# Designing a minibinder against Vairimorpha POP5

The target is POP5 from Vairimorpha, a protein subunit of the RNA-processing enzymes ribonuclease P and MRP. Its binding site spans helices and strands, with a hydrophobic surface bordered by arginines and lysines.

Target sequence, possibly a single domain: MTVRKYRYISFSYSLLEGKNVSLENSIISIIRDKVNENFGEHVLYRLQNLALLEYLHENNIFVIRVDRDICKFILFSLVSVGQINGMKVNFKILFVSGIYKKLLKRLRDSISKPENKNIC

Starting minibinder, 93 residues: GDEDFISDFIKRVIELFSNFIKSIMSTEFAISKKKKKKMEDATKEAEKMVAEAAKKAEDEEEAKEKVKEVAMEIADEMMKFFDEDDDDDDDDD

Predicted structure:
């Protein structure tokens, strides 16, 4: 039985007033800062393989890759973010998978359904 | 009768935990209705564990640390579940 090295996380964000503000250039540092706040430097140093893989700007969805053993710290930290630069934010975890293609398929299927407009 | 109320910081900590659980439980669970029900029952039990641990804490910081510990244990179990599903389709045929 083989354990996957990575996890892929898709998540969306919502900002106060629903303004179309892109977090693309800041999302990785936002995650790193929150992980440091929640768990400290010994976990922060383990985020070497954290990477932004996709940004779906129309839906405010990011897909990131993380090491398997630190995925849980990322998930908790994302949900615990309440503000960015004084703006209230809500991050919502959509899908988590060890297989990138499987995550992308689930994400595309979810976006194509009309009743899933609250992803963002 | 309001002797067993939960303080404001305990409510915030429990809400953070509940939102975290709901977020990870919102991933695709078309696997079976029975597994979804079992997971929902497990999350309710974990919420009880968090509430009990928060009441034992001396302050909000200690309560947050206990919540993180429980959340990490549950996340580990959920990730193992997702890994088993993902592994099963790679190299069969």
């Amino acid at each position: 039985m083989t354990v996957r090295k990575y996890r892929y996380i898709s998540f969306s964000y919502s900002l106060l007033e629903g303004k179309n503000v892109s977090l693309e250039n800041s999302i990785i540092s936002i995650i790193r800062d929150k992980v440091n706040e929640n768990f400290g430097e010994h976990v922060l140093y383990r985020l070497q393989n954290l990477a932004l893989l996709e940004y779906l700007h129309e839906n405010n969805i990011f897909v990131i890759r993380v090491d398997r053993d630190i995925c849980k710290f990322i998930l908790f930290s994302l949900v615990s973010v309440g503000q960015i630069n004084g703006m209230k934010v809500n991050f919502k975890i959509l899908f988590v998978s060890g297989i990138y293609k499987k995550l992308l398929k689930r994400l595309r299927d979810s976006i194509s359904k009309p009743e899933n407009k609250n992803i963002c | 009768g309001d002797e067993d109320f939960i303080s404001d910081f305990i409510k915030r900590v429990i809400e953070l935990f509940s939102n975290f659980i709901k977020s990870i439980m919102s991933t695709e669970f078309a696997i079976s209705k029975k597994k979804k029900k079992k997971m929902e029952d497990a999350t309710k039990e974990a919420e009880k564990m968090v509430a009990e641990a928060a009441k034992k804490a001396e302050d909000e910081e200690e309560a947050k640390e206990k919540v993180k510990e429980v959340a990490m244990e549950i996340a580990d179990e959920m990730m193992k579940f997702f890994d088993e599903d993902d592994d099963d389709d790679d190299d069969d045929d």

All structures and binding changes here come from computer prediction, with nothing measured in the lab. Each mutant is built on the best design so far, the incumbent, and compared with it.

## Around the target's Phe39 and Phe76

The first mutant is F20L+K68V. Binder Phe20 rests on target Leu75, Phe76 and Val79, while binder Lys68 hydrogen-bonds to the backbone of target Asn38 and lies against Phe39 and Phe76. When modeled, the pair appears to impair binding severely. No reliable pose emerges, so one can only infer that the smaller side chains leave this surface poorly covered.

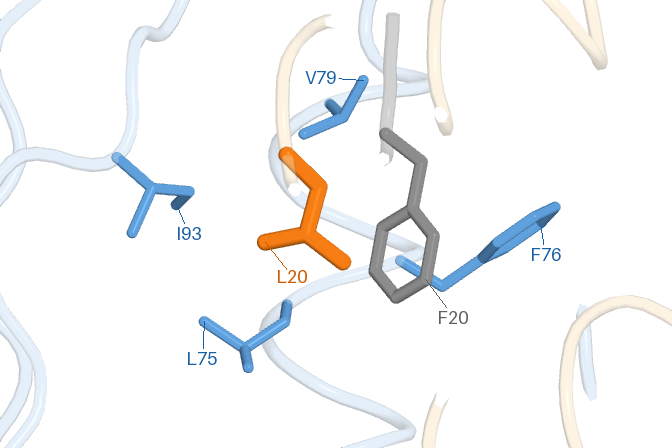
F20L, overlaid on the earlier pose near target Leu75, Phe76 and Val79, with the old side chain gray, the new one orange and target residues blue. These views use one predicted model apiece and draw its polar contacts as dashes; a bond that most other predictions lack is treated as absent in the text.

K68D+M79Q replaces the same lysine along with binder Met79, which touches target Arg7 and Cys71. In their presence, predicted binding is diminished. Asp68 makes no lasting contact, Gln79 hydrogen-bonds to the backbone of target Arg68 and Lys72, and in the shifted pose binder Phe20 leaves target Leu75 and Phe76. Aspartate probably lacks the reach of lysine.

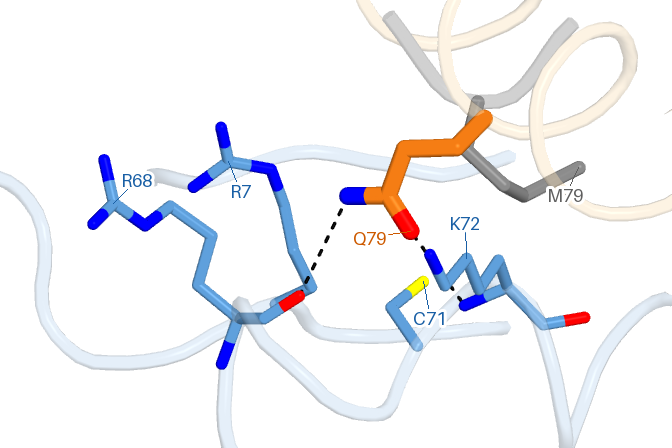
M79Q near target Arg7, Arg68, Cys71 and Lys72, with the old binder overlaid on the new pose.

T27Y+K68H again changes Lys68, now with binder Thr27, a loop residue lying on target Leu94 and Phe95. For this mutant, computed binding is lower. Tyr27 keeps those neighbors, but His68 only grazes target Asn38 and Phe39, and binder Asp83 loses its salt bridge to target Arg68. This too suggests that binder position 68 needs a long, flexible chain.

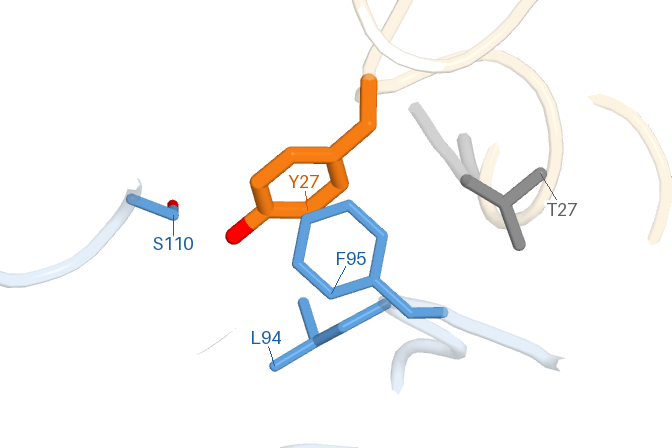
T27Y beside target Leu94 and Phe95, with the old binder overlaid on the new pose.

## The binder helices facing target Cys71 to Ser80

N19W+M79K alters binder Asn19, which brushes target Val79, and Met79, which sits on target Arg7 and Cys71. The modeled combination appears to impair binding. The pose shifts, Trp19 finds no stable partner, and Lys79 pairs with target Asp69 but comes close to target Arg68. Repulsion between those positive charges may outweigh the new salt bridge.

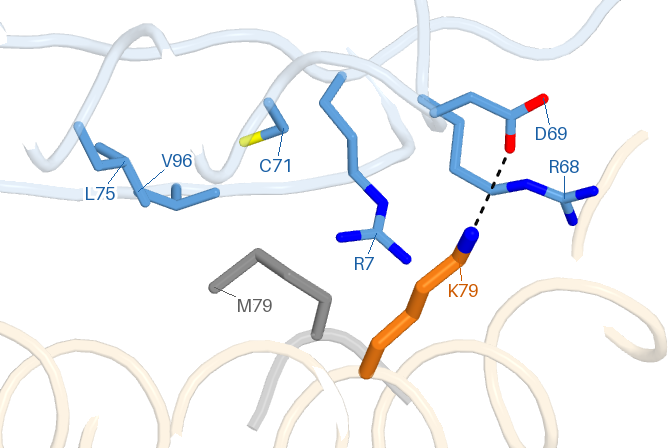
M79K among target Arg7, Arg68, Asp69 and Cys71.

L16R+N19G changes Asn19 together with binder Leu16, which contacts target Phe76 and Ser80. With both present, predicted binding appears essentially unaffected, and the incumbent stays. Arg16 hydrogen-bonds to target Asn90 and the backbone of Val79, Val81 and Val89. As the binder shifts, its Val13 and Phe17 take up some of the packing that its Phe20 gives up, so gains and losses may cancel.

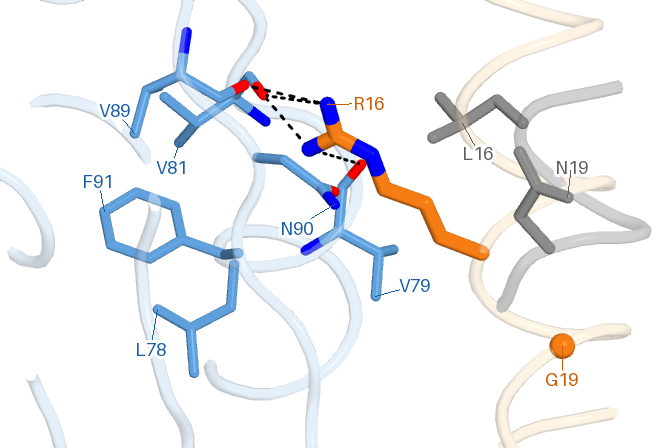
L16R+N19G near target Val79, Val81, Val89 and Asn90, with the old binder overlaid on the new pose.

A71F+A75P replaces two alanines in binder helix 3, which touch target Phe76 and Lys72 respectively. For this pair, expected binding is about steady, and neither substitution is kept. Phe71 spreads over target Lys72, Leu75 and Phe76, while Pro75 has no persistent contact. The binder docks differently, so this says little about how either residue would fit the original pose.

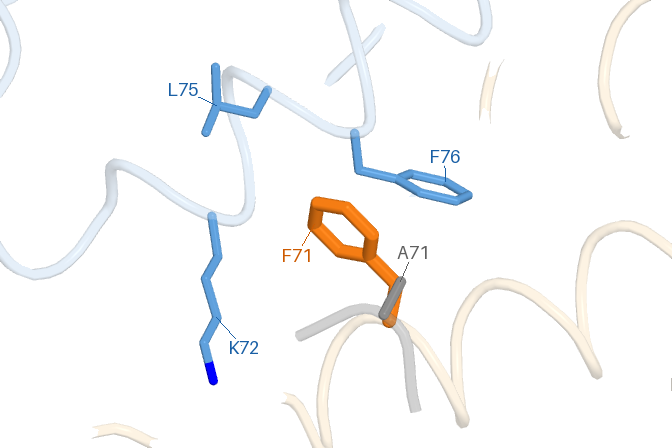
A71F against target Lys72, Leu75 and Phe76.

## The basic rim and its neighbors

In F82L+D83E, the outgoing binder Phe82 touches target Val96, and binder Asp83 forms salt bridges with target Arg7 and Arg68. Modeling appears to leave binding about the same, and the incumbent stands. Glu83 keeps both bridges and Leu82 touches target Arg7 and Val96, although binder Asp87 loses target Arg4. Preserving charge and hydrophobic character probably explains the tolerance.

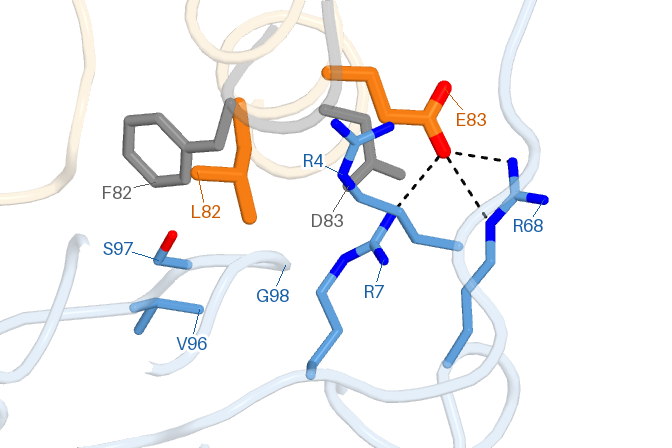
F82L+D83E beside target Arg7, Arg68 and Val96.

M49K+D90E changes binder Met49, in helix 2 with no regular target contact, and binder Asp90, which pairs with target Arg4. In their presence, predicted binding is enhanced, and this mutant becomes the incumbent. Lys49 stays out of contact and Glu90 makes the same salt bridge, so the contacts do not explain the gain.

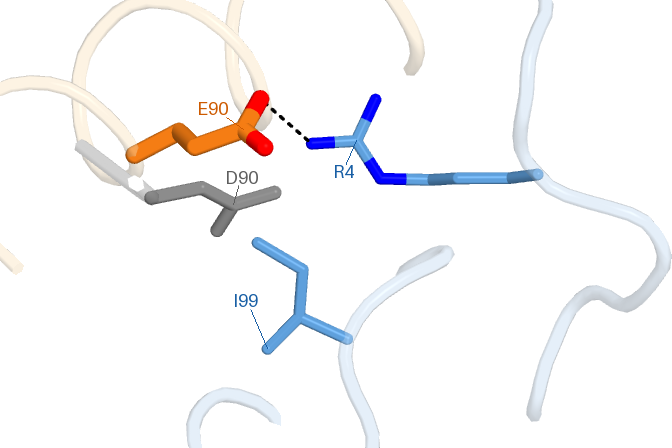
D90E near target Arg4 and Ile99.

Next is E28Q+D83Y. Binder Glu28 skims target Leu94, Phe95 and Arg106, while Asp83 bridges target Arg7 and Arg68. Here, computed binding is much lower. Gln28 remains marginal, and Tyr83 leans on target Arg7 in a shifted pose, with both salt bridges gone. Since glutamate is tolerated at binder position 83, lost charge is the likely cause, though both substitutions remove an acid.

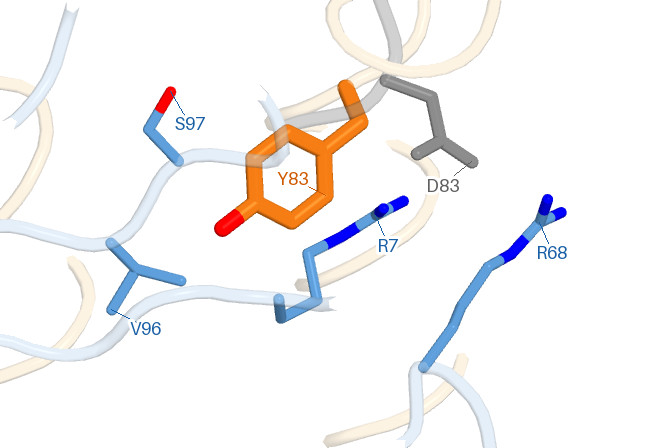
D83Y beside target Arg7 and Arg68.

L16Y+D85E replaces binder Leu16, now resting on target Phe76, and binder Asp85, which pairs with target Lys102 and Arg106. This modeled pair appears to weaken binding. The pose shifts, both new side chains make only glancing contact, and binder Asp89 loses its bridge to target Lys102. Either larger residue may fit poorly; keeping a charge does not guarantee keeping its salt bridges.

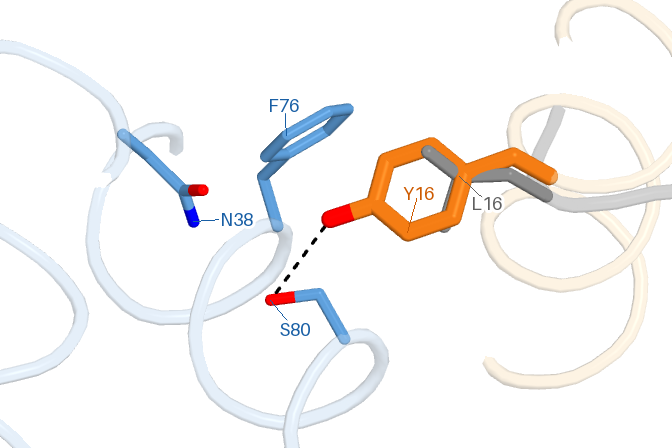
L16Y near target Asn38, Phe76 and Ser80.

## Helix 3 between target Cys71 and Ile99

S23I+M79Y enlarges binder Ser23, which touches target Val79, and binder Met79, still on target Arg7 and Cys71. With these substitutions, predicted binding is sharply diminished. There is no dependable pose to inspect, but either bulkier side chain could crowd the interface.

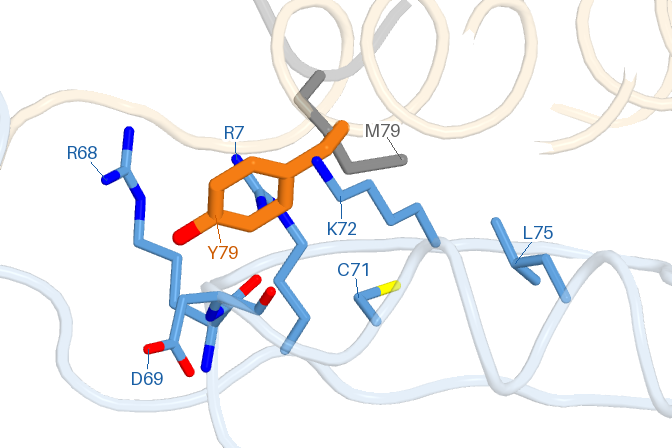
M79Y overlaid on the earlier pose among target Arg7, Arg68, Cys71 and Lys72.

M79L+D86E changes that methionine and binder Asp86, which hydrogen-bonds to target Ser97 and the Gly98 backbone, touches Ile99 and pairs with Lys102. For this mutant, predicted binding is higher, and both substitutions carry forward. Leu79 keeps methionine's partners, adds target Lys72, and hydrogen-bonds through its backbone to target Arg7. Glu86 retains all but the salt bridge. Elsewhere, binder Phe29 gains target Val96 and binder Phe82 gains Ser97, while binder Asp85 loses its bridges.

A compact hydrophobic residue may suit binder position 79 better than polar glutamine, charged lysine or bulky tyrosine, though the contribution of D86E cannot be separated.

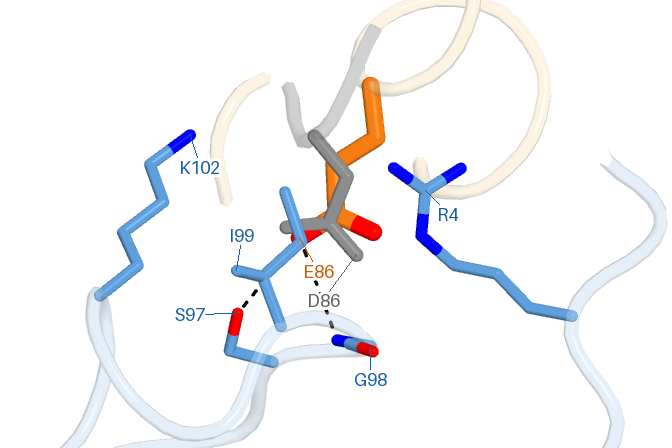
D86E near target Ser97, Gly98, Ile99 and Lys102.

## Along the contact face of helix 3

A46G+K68R changes binder Ala46, which has no stable target contact, and Lys68, which lies on target Asn38, Phe39 and Phe76. In the model, binding appears essentially unchanged, so the incumbent remains. Binder Arg68 reproduces lysine's packing and hydrogen bond, presumably because it also offers a long chain ending in a donor. Gly46 stays out of contact.

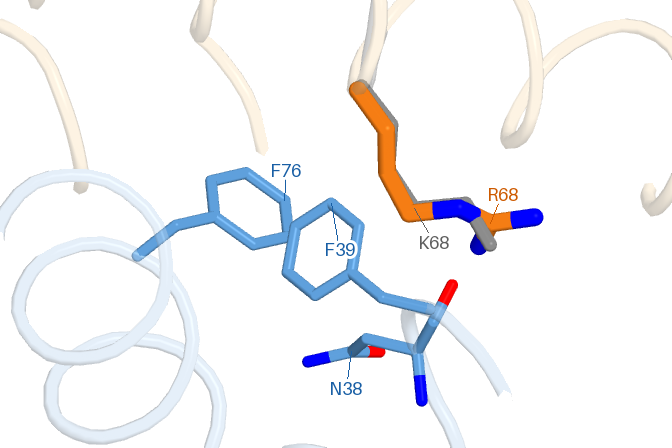
K68R beside target Asn38, Phe39 and Phe76.

L79P+F82M replaces binder Leu79, on target Arg7, Cys71 and Lys72, and binder Phe82, on target Val96, Ser97 and Gly98. In their presence, expected binding is greatly diminished, and the binder cannot be placed with confidence. Proline lacks the backbone amide hydrogen that a helix uses and may distort helix 3, although losing the aromatic ring could also matter.

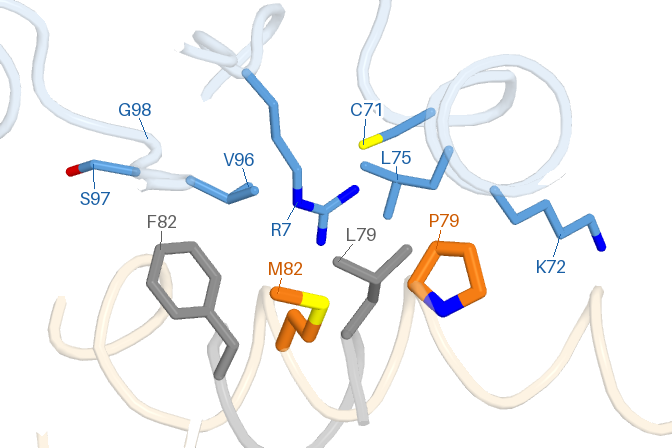
L79P+F82M overlaid on the earlier pose near target Arg7, Cys71, Lys72 and Val96.

K68R+A75L revisits the lysine on target Asn38, Phe39 and Phe76 and enlarges binder Ala75, which touches only target Lys72. For this pair, computed binding is higher, making it the incumbent. Binder Arg68 again preserves lysine's contacts, while binder Leu75 reaches target Lys72, Leu75 and Phe76. Binder Thr27 gains a hydrogen bond to the target Ile93 backbone, though binder Leu16 and Phe20 lose some packing. Because the earlier K68R mutant changes little, leucine's wider hydrophobic coverage is the likelier explanation, but A75L is not tested alone.

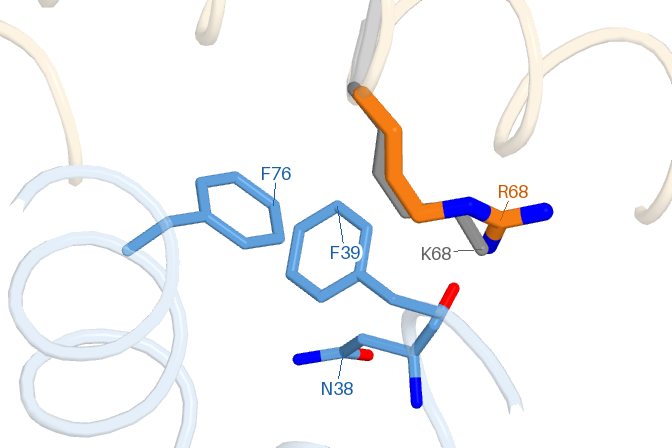
K68R with target Asn38, Phe39 and Phe76.

F17A+A71F trims binder Phe17, which has no consistent target contact, and enlarges binder Ala71, which faces target Phe76. The modeled pair appears to impair binding severely. Phe71 still touches Phe76, but binder Val67 loses it and binder Leu79 loses its packing on target Arg7; Ala17 contacts nothing on the target. Phe17 may support the binder's own fold, or Phe71, tolerated earlier in a different pose, may crowd this one.

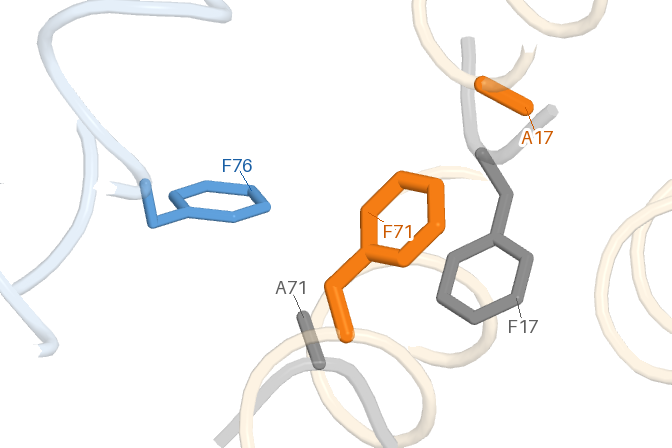
F17A+A71F with target Phe76.

## The interface as a whole

The best design carries M49K+K68R+A75L+M79L+D86E+D90E. Its interface is modeled with confidence, and it is predicted to bind far better than the starting design.

Final sequence: GDEDFISDFIKRVIELFSNFIKSIMSTEFAISKKKKKKMEDATKEAEKKVAEAAKKAEDEEEAKEKVREVAMEILDEMLKFFDEDEDDDEDDD

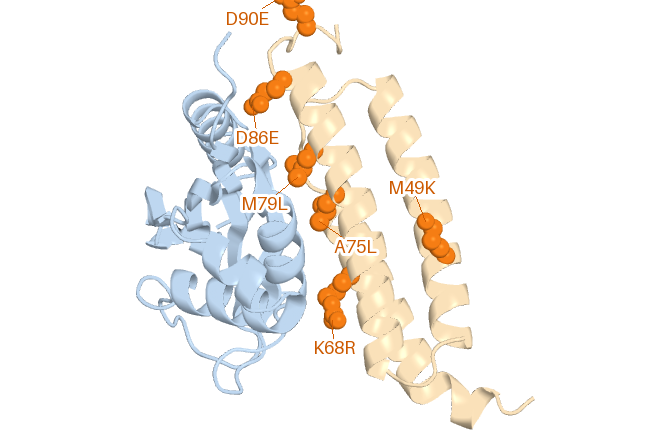
The final complex, with the target pale blue, the binder pale orange and side chains that differ from the start as orange spheres.

The predictions favor hydrophobic coverage of the target helix from Cys71 to Val79, especially Phe76. Binder Phe20, Val67, Ala71, Met72, Leu75 and Leu79 supply it, while binder Phe29 and Phe82 cover target Val96. Binder position 68 does best with lysine or arginine, long enough to lie along target Phe39 and reach the Asn38 backbone.

Around that core, they favor acids facing the target's bases: binder Asp76 to target Lys72, aspartate or glutamate at binder position 83 to target Arg7 and Arg68, binder Glu86 and Asp87 to target Arg4, and binder Asp89 to target Lys102.

Because substitutions come in pairs, the warnings are provisional. On the binder, the predictions argue against shorter residues at 68; polar, charged, aromatic or proline residues at 79; removing the charge at 83; and shrinking Phe17 or Phe20.